The target is the DRBM domain of ribonuclease 3 from Mesoplasma florum.

Target sequence: DYKSELQEIIQAEIRSDLEYRVESQKHIEKDNKIEYTVSVNLDGKKYGIGTGFSKQEASQNAAKDCLNKLKK

Starting minibinder sequence: SNGLSEEERIRILERAISLAEARDRVNARIARKLREARRRGGRDRRLLRQISIDIMRSRLAAMRILSRINELLQ

Co-folded model of the target and the binder:
Amino acid sequence: DYKSELQEIIQAEIRSDLEYRVESQKHIEKDNKIEYTVSVNLDGKKYGIGTGFSKQEASQNAAKDCLNKLKK
Amino acid sequence: SNGLSEEERIRILERAISLAEARDRVNARIARKLREARRRGGRDRRLLRQISIDIMRSRLAAMRILSRINELLQ
């Protein structure tokens, strides 16, 4: 669970306002689905972005994107 | 530069300083855990995972410091 992994990395002693924000959504006519684009933000600044066919999936992919930057 | 007052610039720097001080504490913790890992022969996987997490915490702090500096460089 990427969202949980990212939460573990964020320290309480560094005050952080962790927020997942839907940036856009797009109707995919071929599949009649909505693709969500979600960012993960700390204190109003973006640290990851992801997409998915649900807000939860997109949020998990945003967290994964952030974690990947931290693991390099 | 981008319409920020001197007071706003100083507040951004104060947050960057706070992040840097927190990062110093995390880095010190990494060093302590690395010395302990050495004493244990490098085979304590739980300790190594803790070190990896702390390294990621240090990297995140660095990214946040840079973000604050980039606000000032605009």

All structures here are computed models, so every binding outcome is a prediction rather than a measurement.

Problem: Binder I53 grazes target E8 and I9, while binder R64 hydrogen-bonds to target S16, forms a salt bridge with D43 and rests against Y47. Judge I53->W/R64->W, both in helix 2: does predicted binding drop?

Solution: Yes, sharply, and the starting design remains the running best. No reliable complex emerges. Added bulk may be responsible, but neither mutation can be singled out.

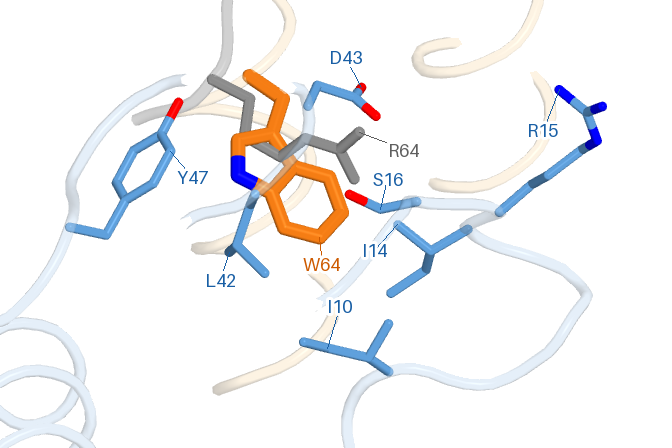
Binder R64->W near target S16, D43 and Y47, with the old side chain gray, the new one orange and target residues blue. Each close-up shows one of several predicted models, with close polar atoms joined by dashes; a bond that most other predictions lack is treated as absent in the text.

Problem: Binder R57, in helix 2, hydrogen-bonds to the target backbone at E8 and I9, and binder R64 meets target S16, D43 and Y47. Does R57->W/R64->Y enhance predicted binding?

Solution: No, predicted binding is greatly reduced, and the binder's placement is uncertain. The rings may be unable to replace the arginines' polar contacts.

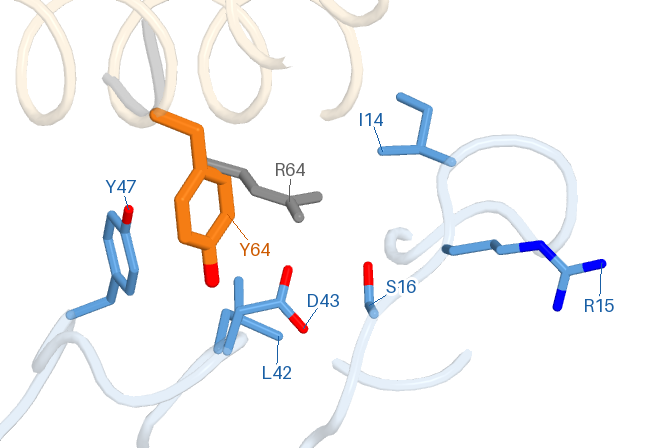
Binder R64->Y, overlaid on the earlier pose, near target S16, D43 and Y47.

Problem: Binder V26, in helix 1, brushes target Q11, and binder M56, in helix 2, lies against target I9, L70 and K71. What is the impact of V26->S/M56->L on predicted binding strength?

Solution: Predicted strength increases, making this mutant the running best. S26 hydrogen-bonds to target Q11, L56 keeps methionine's partners, and binder M63 gains target L70. The new bond or leucine's less flexible hydrophobic side chain could explain the gain.

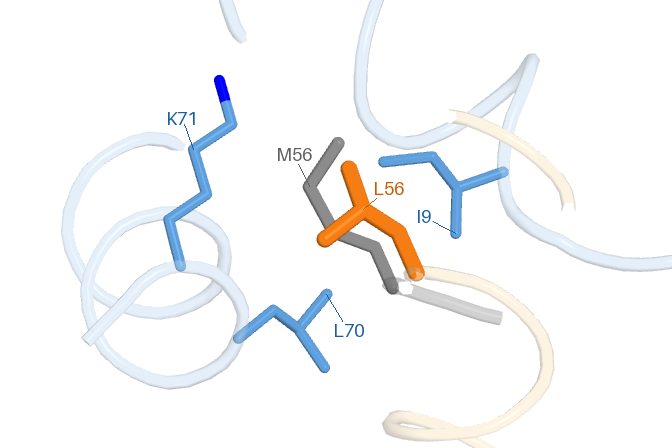
Binder M56->L with target I9, L70 and K71.

Problem: Binder R25, in helix 1, forms a salt bridge with target E13, and binder R59, in helix 2, hydrogen-bonds to the backbone of target L70. With R25->M/R59->Y, would the binder be predicted to be poorer?

Solution: Yes, it is predicted to be far poorer, with no dependable bound arrangement. Losing either polar link may contribute.

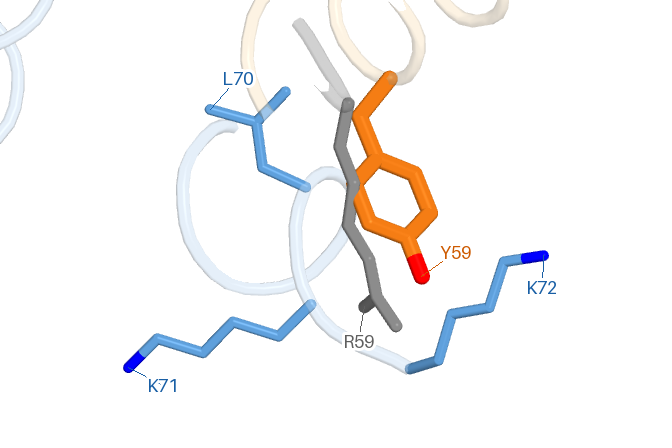
Binder R59->Y with target L70, K71 and K72.

Problem: Binder L60, in helix 2, nestles against target L42 and L70. What does L60->M do to predicted affinity?

Solution: It lowers predicted affinity. M60 keeps both partners and adds target I9, I10 and Y47, so the contacts do not explain the decline.

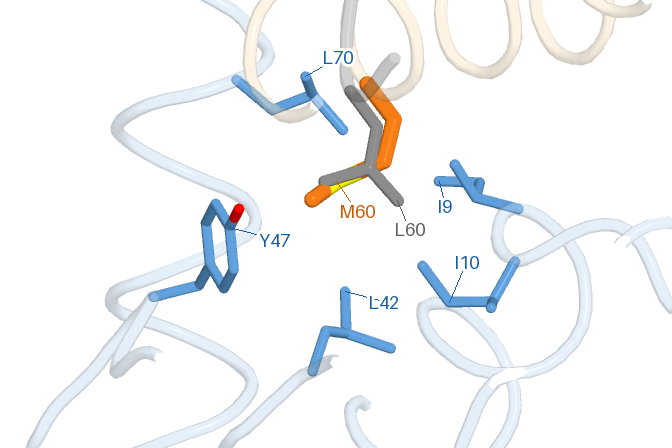
Binder L60->M among target I9, I10, L42, Y47 and L70.

Problem: Binder R64 makes polar contacts with target S16 and D43 and leans on L42 and Y47. What does R64->H do to the modeled interaction?

Solution: The modeled interaction loosens. H64 hydrogen-bonds to target S16, D43 and Y47 but lacks the salt bridge. Among other shifts, binder E71 loses its bridge to target K45, while binder R29 gains one to target E13. A short polar ring may suit this partly hydrophobic site poorly.

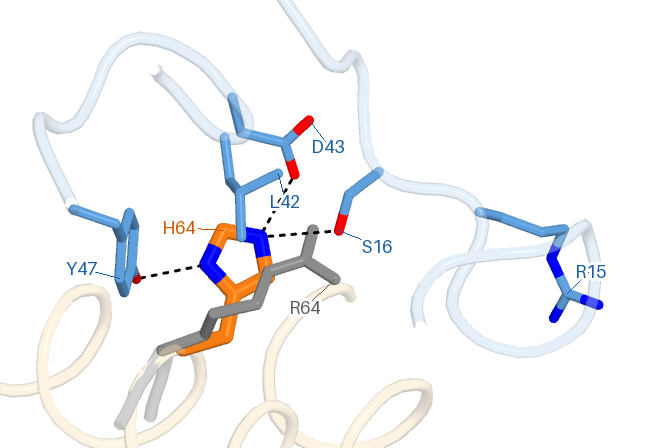
Binder R64->H with target S16, L42, D43 and Y47.

Problem: The running best still has R64, paired with target D43 and touching S16, L42 and Y47. Judge R64->M: does predicted binding drop?

Solution: No, predicted binding climbs, and this mutant becomes the running best. M64 settles against target I14, L42 and Y47. Binder R15, R29 and I53 gain contacts with target I14, E13 and I9, respectively, though some others disappear. A flexible nonpolar chain apparently suits this patch well enough to outweigh the lost salt bridge.

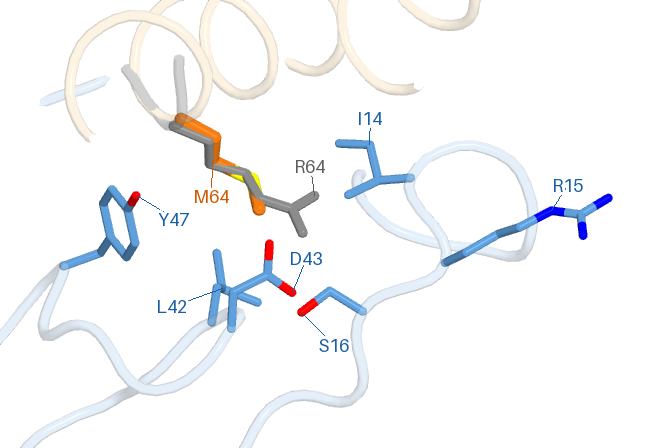
Binder R64->M with target I14, L42, D43 and Y47.

Problem: Binder R15, in helix 1, hydrogen-bonds to the backbone of target I14 and pairs with D43. Binder M64 touches target I14, L42 and Y47. Does R15->T/M64->F enhance predicted binding?

Solution: No, predicted binding falls steeply, leaving no trustworthy complex. Threonine may lack the reach, or phenylalanine the flexibility, of the residue it replaces.

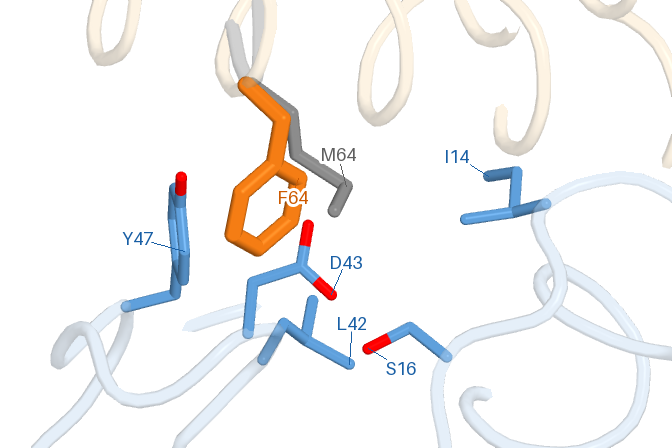
Binder M64->F, overlaid on the earlier pose, near target I14, L42 and Y47.

Problem: Binder L56 contacts target I9, L70 and K71, and binder L60 contacts target I10, I14, L42 and L70. How does L56->E/L60->F affect predicted binding strength?

Solution: Predicted strength decreases greatly, and the new contacts cannot be assigned. Burying a charge among hydrophobic residues, crowding them with a ring, or both could be responsible.

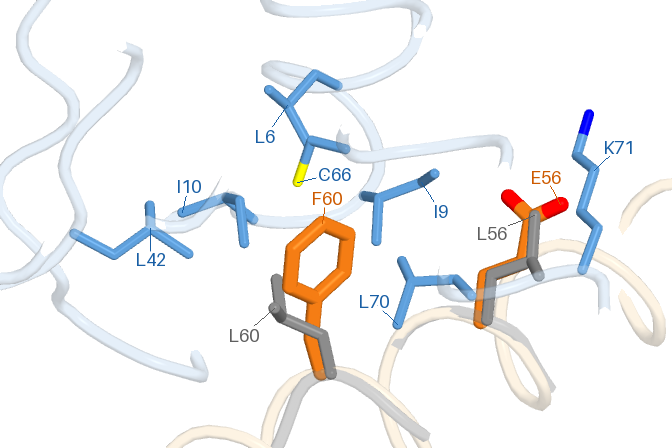
Binder L56->E/L60->F with target I9, I10, L42, L70 and K71.

Problem: In binder helix 1, L19 skims target I14 and R29 forms a salt bridge with target E13. Suppose L19->E/R29->N were present. Would a poorer binder be expected?

Solution: Yes, a poorer one is expected. Neither new residue holds a steady target contact, and binder R15, I53 and R57 also lose contacts. The missing bridge or an acid near hydrophobic target I14 may be the cause.

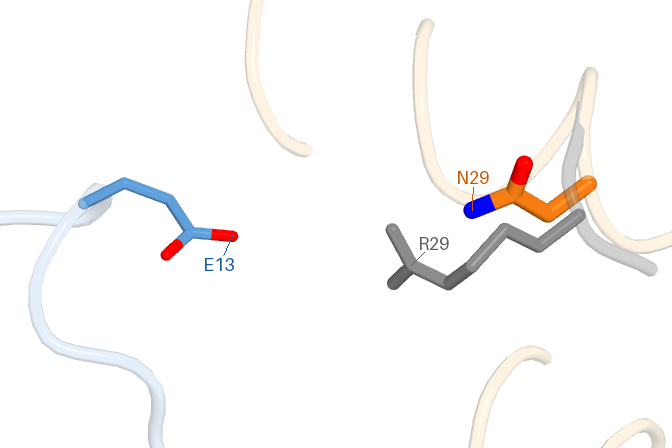
Binder R29->N with target E13.

Problem: Binder L60 touches target I10, I14, L42 and L70. With binder M64 now one helical turn away, what does L60->M do to predicted affinity?

Solution: Nothing meaningful; predicted affinity holds steady, and the running best keeps L60. M60 retains those partners and adds target Y47. Given the earlier decline, this mutation's effect seems to depend on its neighbors.

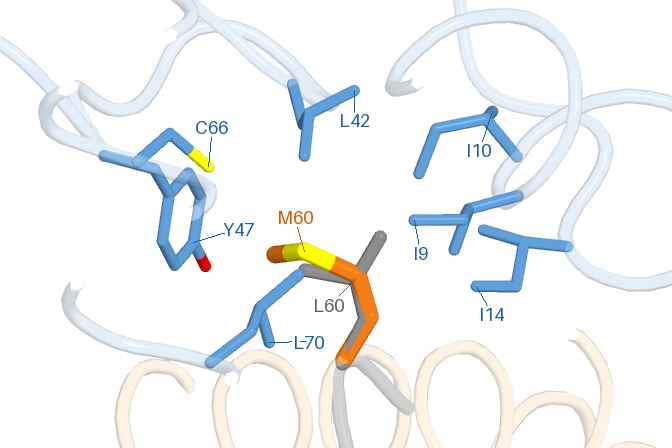
Binder L60->M among target I10, I14, L42, Y47 and L70.

Problem: Binder R57 hydrogen-bonds to the target backbone at E8 and I9, and binder M64 rests on target I14, L42 and Y47. What does R57->T/M64->F do to the modeled interaction?

Solution: The modeled interaction loosens greatly. T57 keeps the bond to target I9 but not E8, while F64 keeps methionine's partners and adds target S16. The lost bond may matter, as may the ring, since every mutant with a ring at binder position 64 has fared worse.

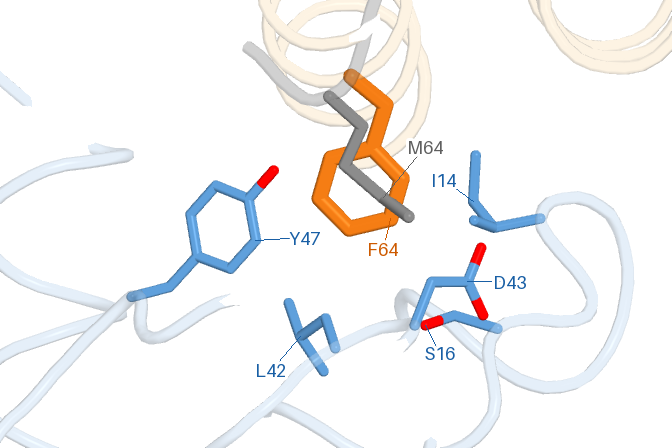
Binder M64->F with target I14, S16, L42 and Y47.

Problem: Besides bonding to the target backbone, binder R57 lies along target I9, E13 and I14. Judge R57->K: does predicted binding drop?

Solution: Yes, predicted binding drops. K57 touches only target I9, without the backbone bonds, and binder I53 and L60 lose some packing. Because lysine preserves the charge, arginine's branched hydrogen-bonding group is probably what counts.

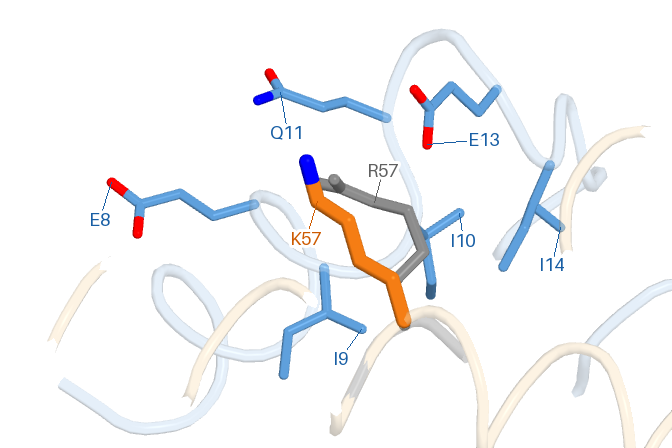
Binder R57->K with target E8, I9, E13 and I14.

Problem: Binder A31, in helix 1, has no steady target contact. Binder R68, in helix 2, pairs with target D43 but sits near the like charge of target K45. Does A31->P/R68->K enhance predicted binding?

Solution: Yes, predicted binding improves, and this mutant becomes the running best. K68 keeps the salt bridge and, like binder M64, now presses against target D43, although binder E71 loses its bridge to target K45. Less repulsion from K45 may help. P31 makes no steady target contact, but an effect on helix shape cannot be excluded.

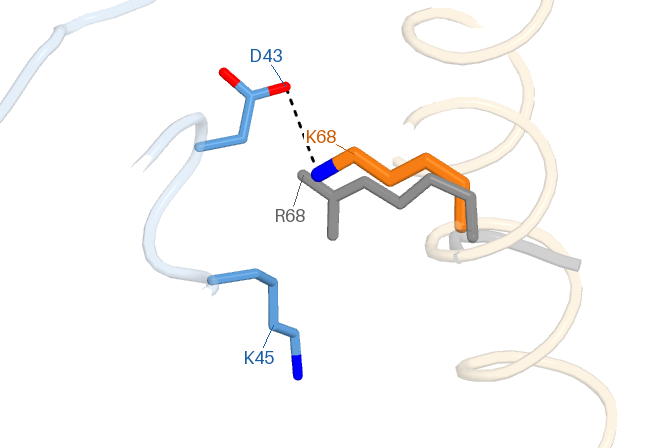
Binder R68->K with target D43 and K45.

Problem: Binder A22, in helix 1, sits against target E13. What is the impact of A22->H on predicted binding strength?

Solution: Predicted strength decreases sharply, and no convincing complex forms. Histidine is probably too large for a place where the helix approaches the target loop closely.

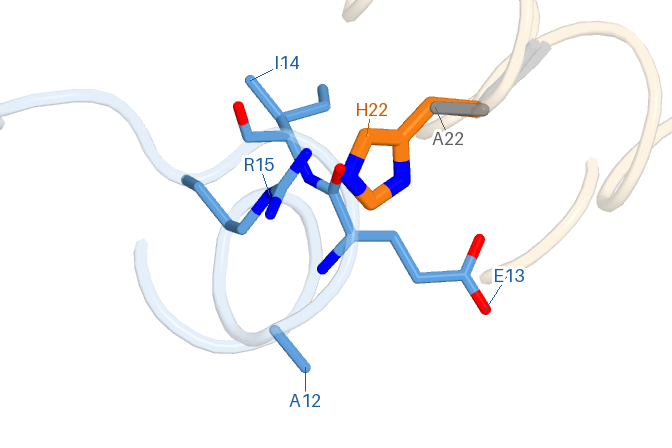
Binder A22->H, overlaid on the earlier pose, near target A12, E13, I14 and R15.

Problem: Binder L60 meets target I10, I14, L42 and L70, and binder E71, late in helix 2, touches target K45. With L60->V/E71->F, would a poorer binder be expected?

Solution: Yes, a far poorer one is expected, with no well-defined placement. Valine may be too short for the hydrophobic patch, though F71 could also contribute.

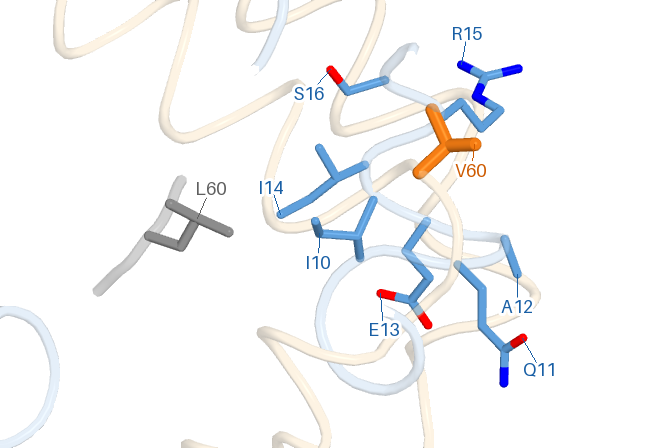
Binder L60->V, overlaid on the earlier pose, with target residues I10 through S16.

The overall best design carries V26->S/A31->P/M56->L/R64->M/R68->K. It is predicted to bind far better than the start, with a confidently modeled interface.

Final sequence: SNGLSEEERIRILERAISLAEARDRSNARIPRKLREARRRGGRDRRLLRQISIDILRSRLAAMMILSKINELLQ

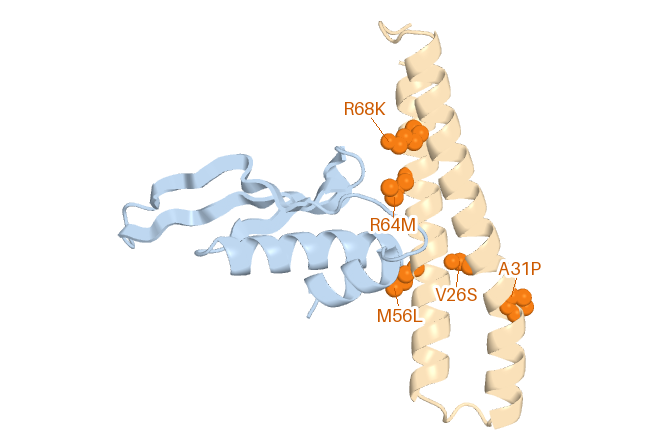
The final complex, with the target pale blue, the binder pale orange and side chains that differ from the start as orange spheres.

The predictions favor a nonaromatic hydrophobic face on binder helix 2, where I53, L56, L60, M63 and M64 cover target I9, I10, I14, L42, Y47 and L70. Methionine outperforms arginine and histidine at binder position 64, but offers no advantage over leucine at 60.

Around that face, they favor binder arginines at 15, 57 and 59 that reach the target backbone, with the clearest evidence at 57. Binder R29, R49 and K68 supply positive partners for target E13, E8 and D43, respectively, and binder position 22 appears to need a small side chain.

The predictions argue against histidine at binder positions 22 and 64 and lysine at 57. Larger rings at 64, glutamate at 56, and valine or phenylalanine at 60 also look unfavorable, though each appears only alongside another mutation.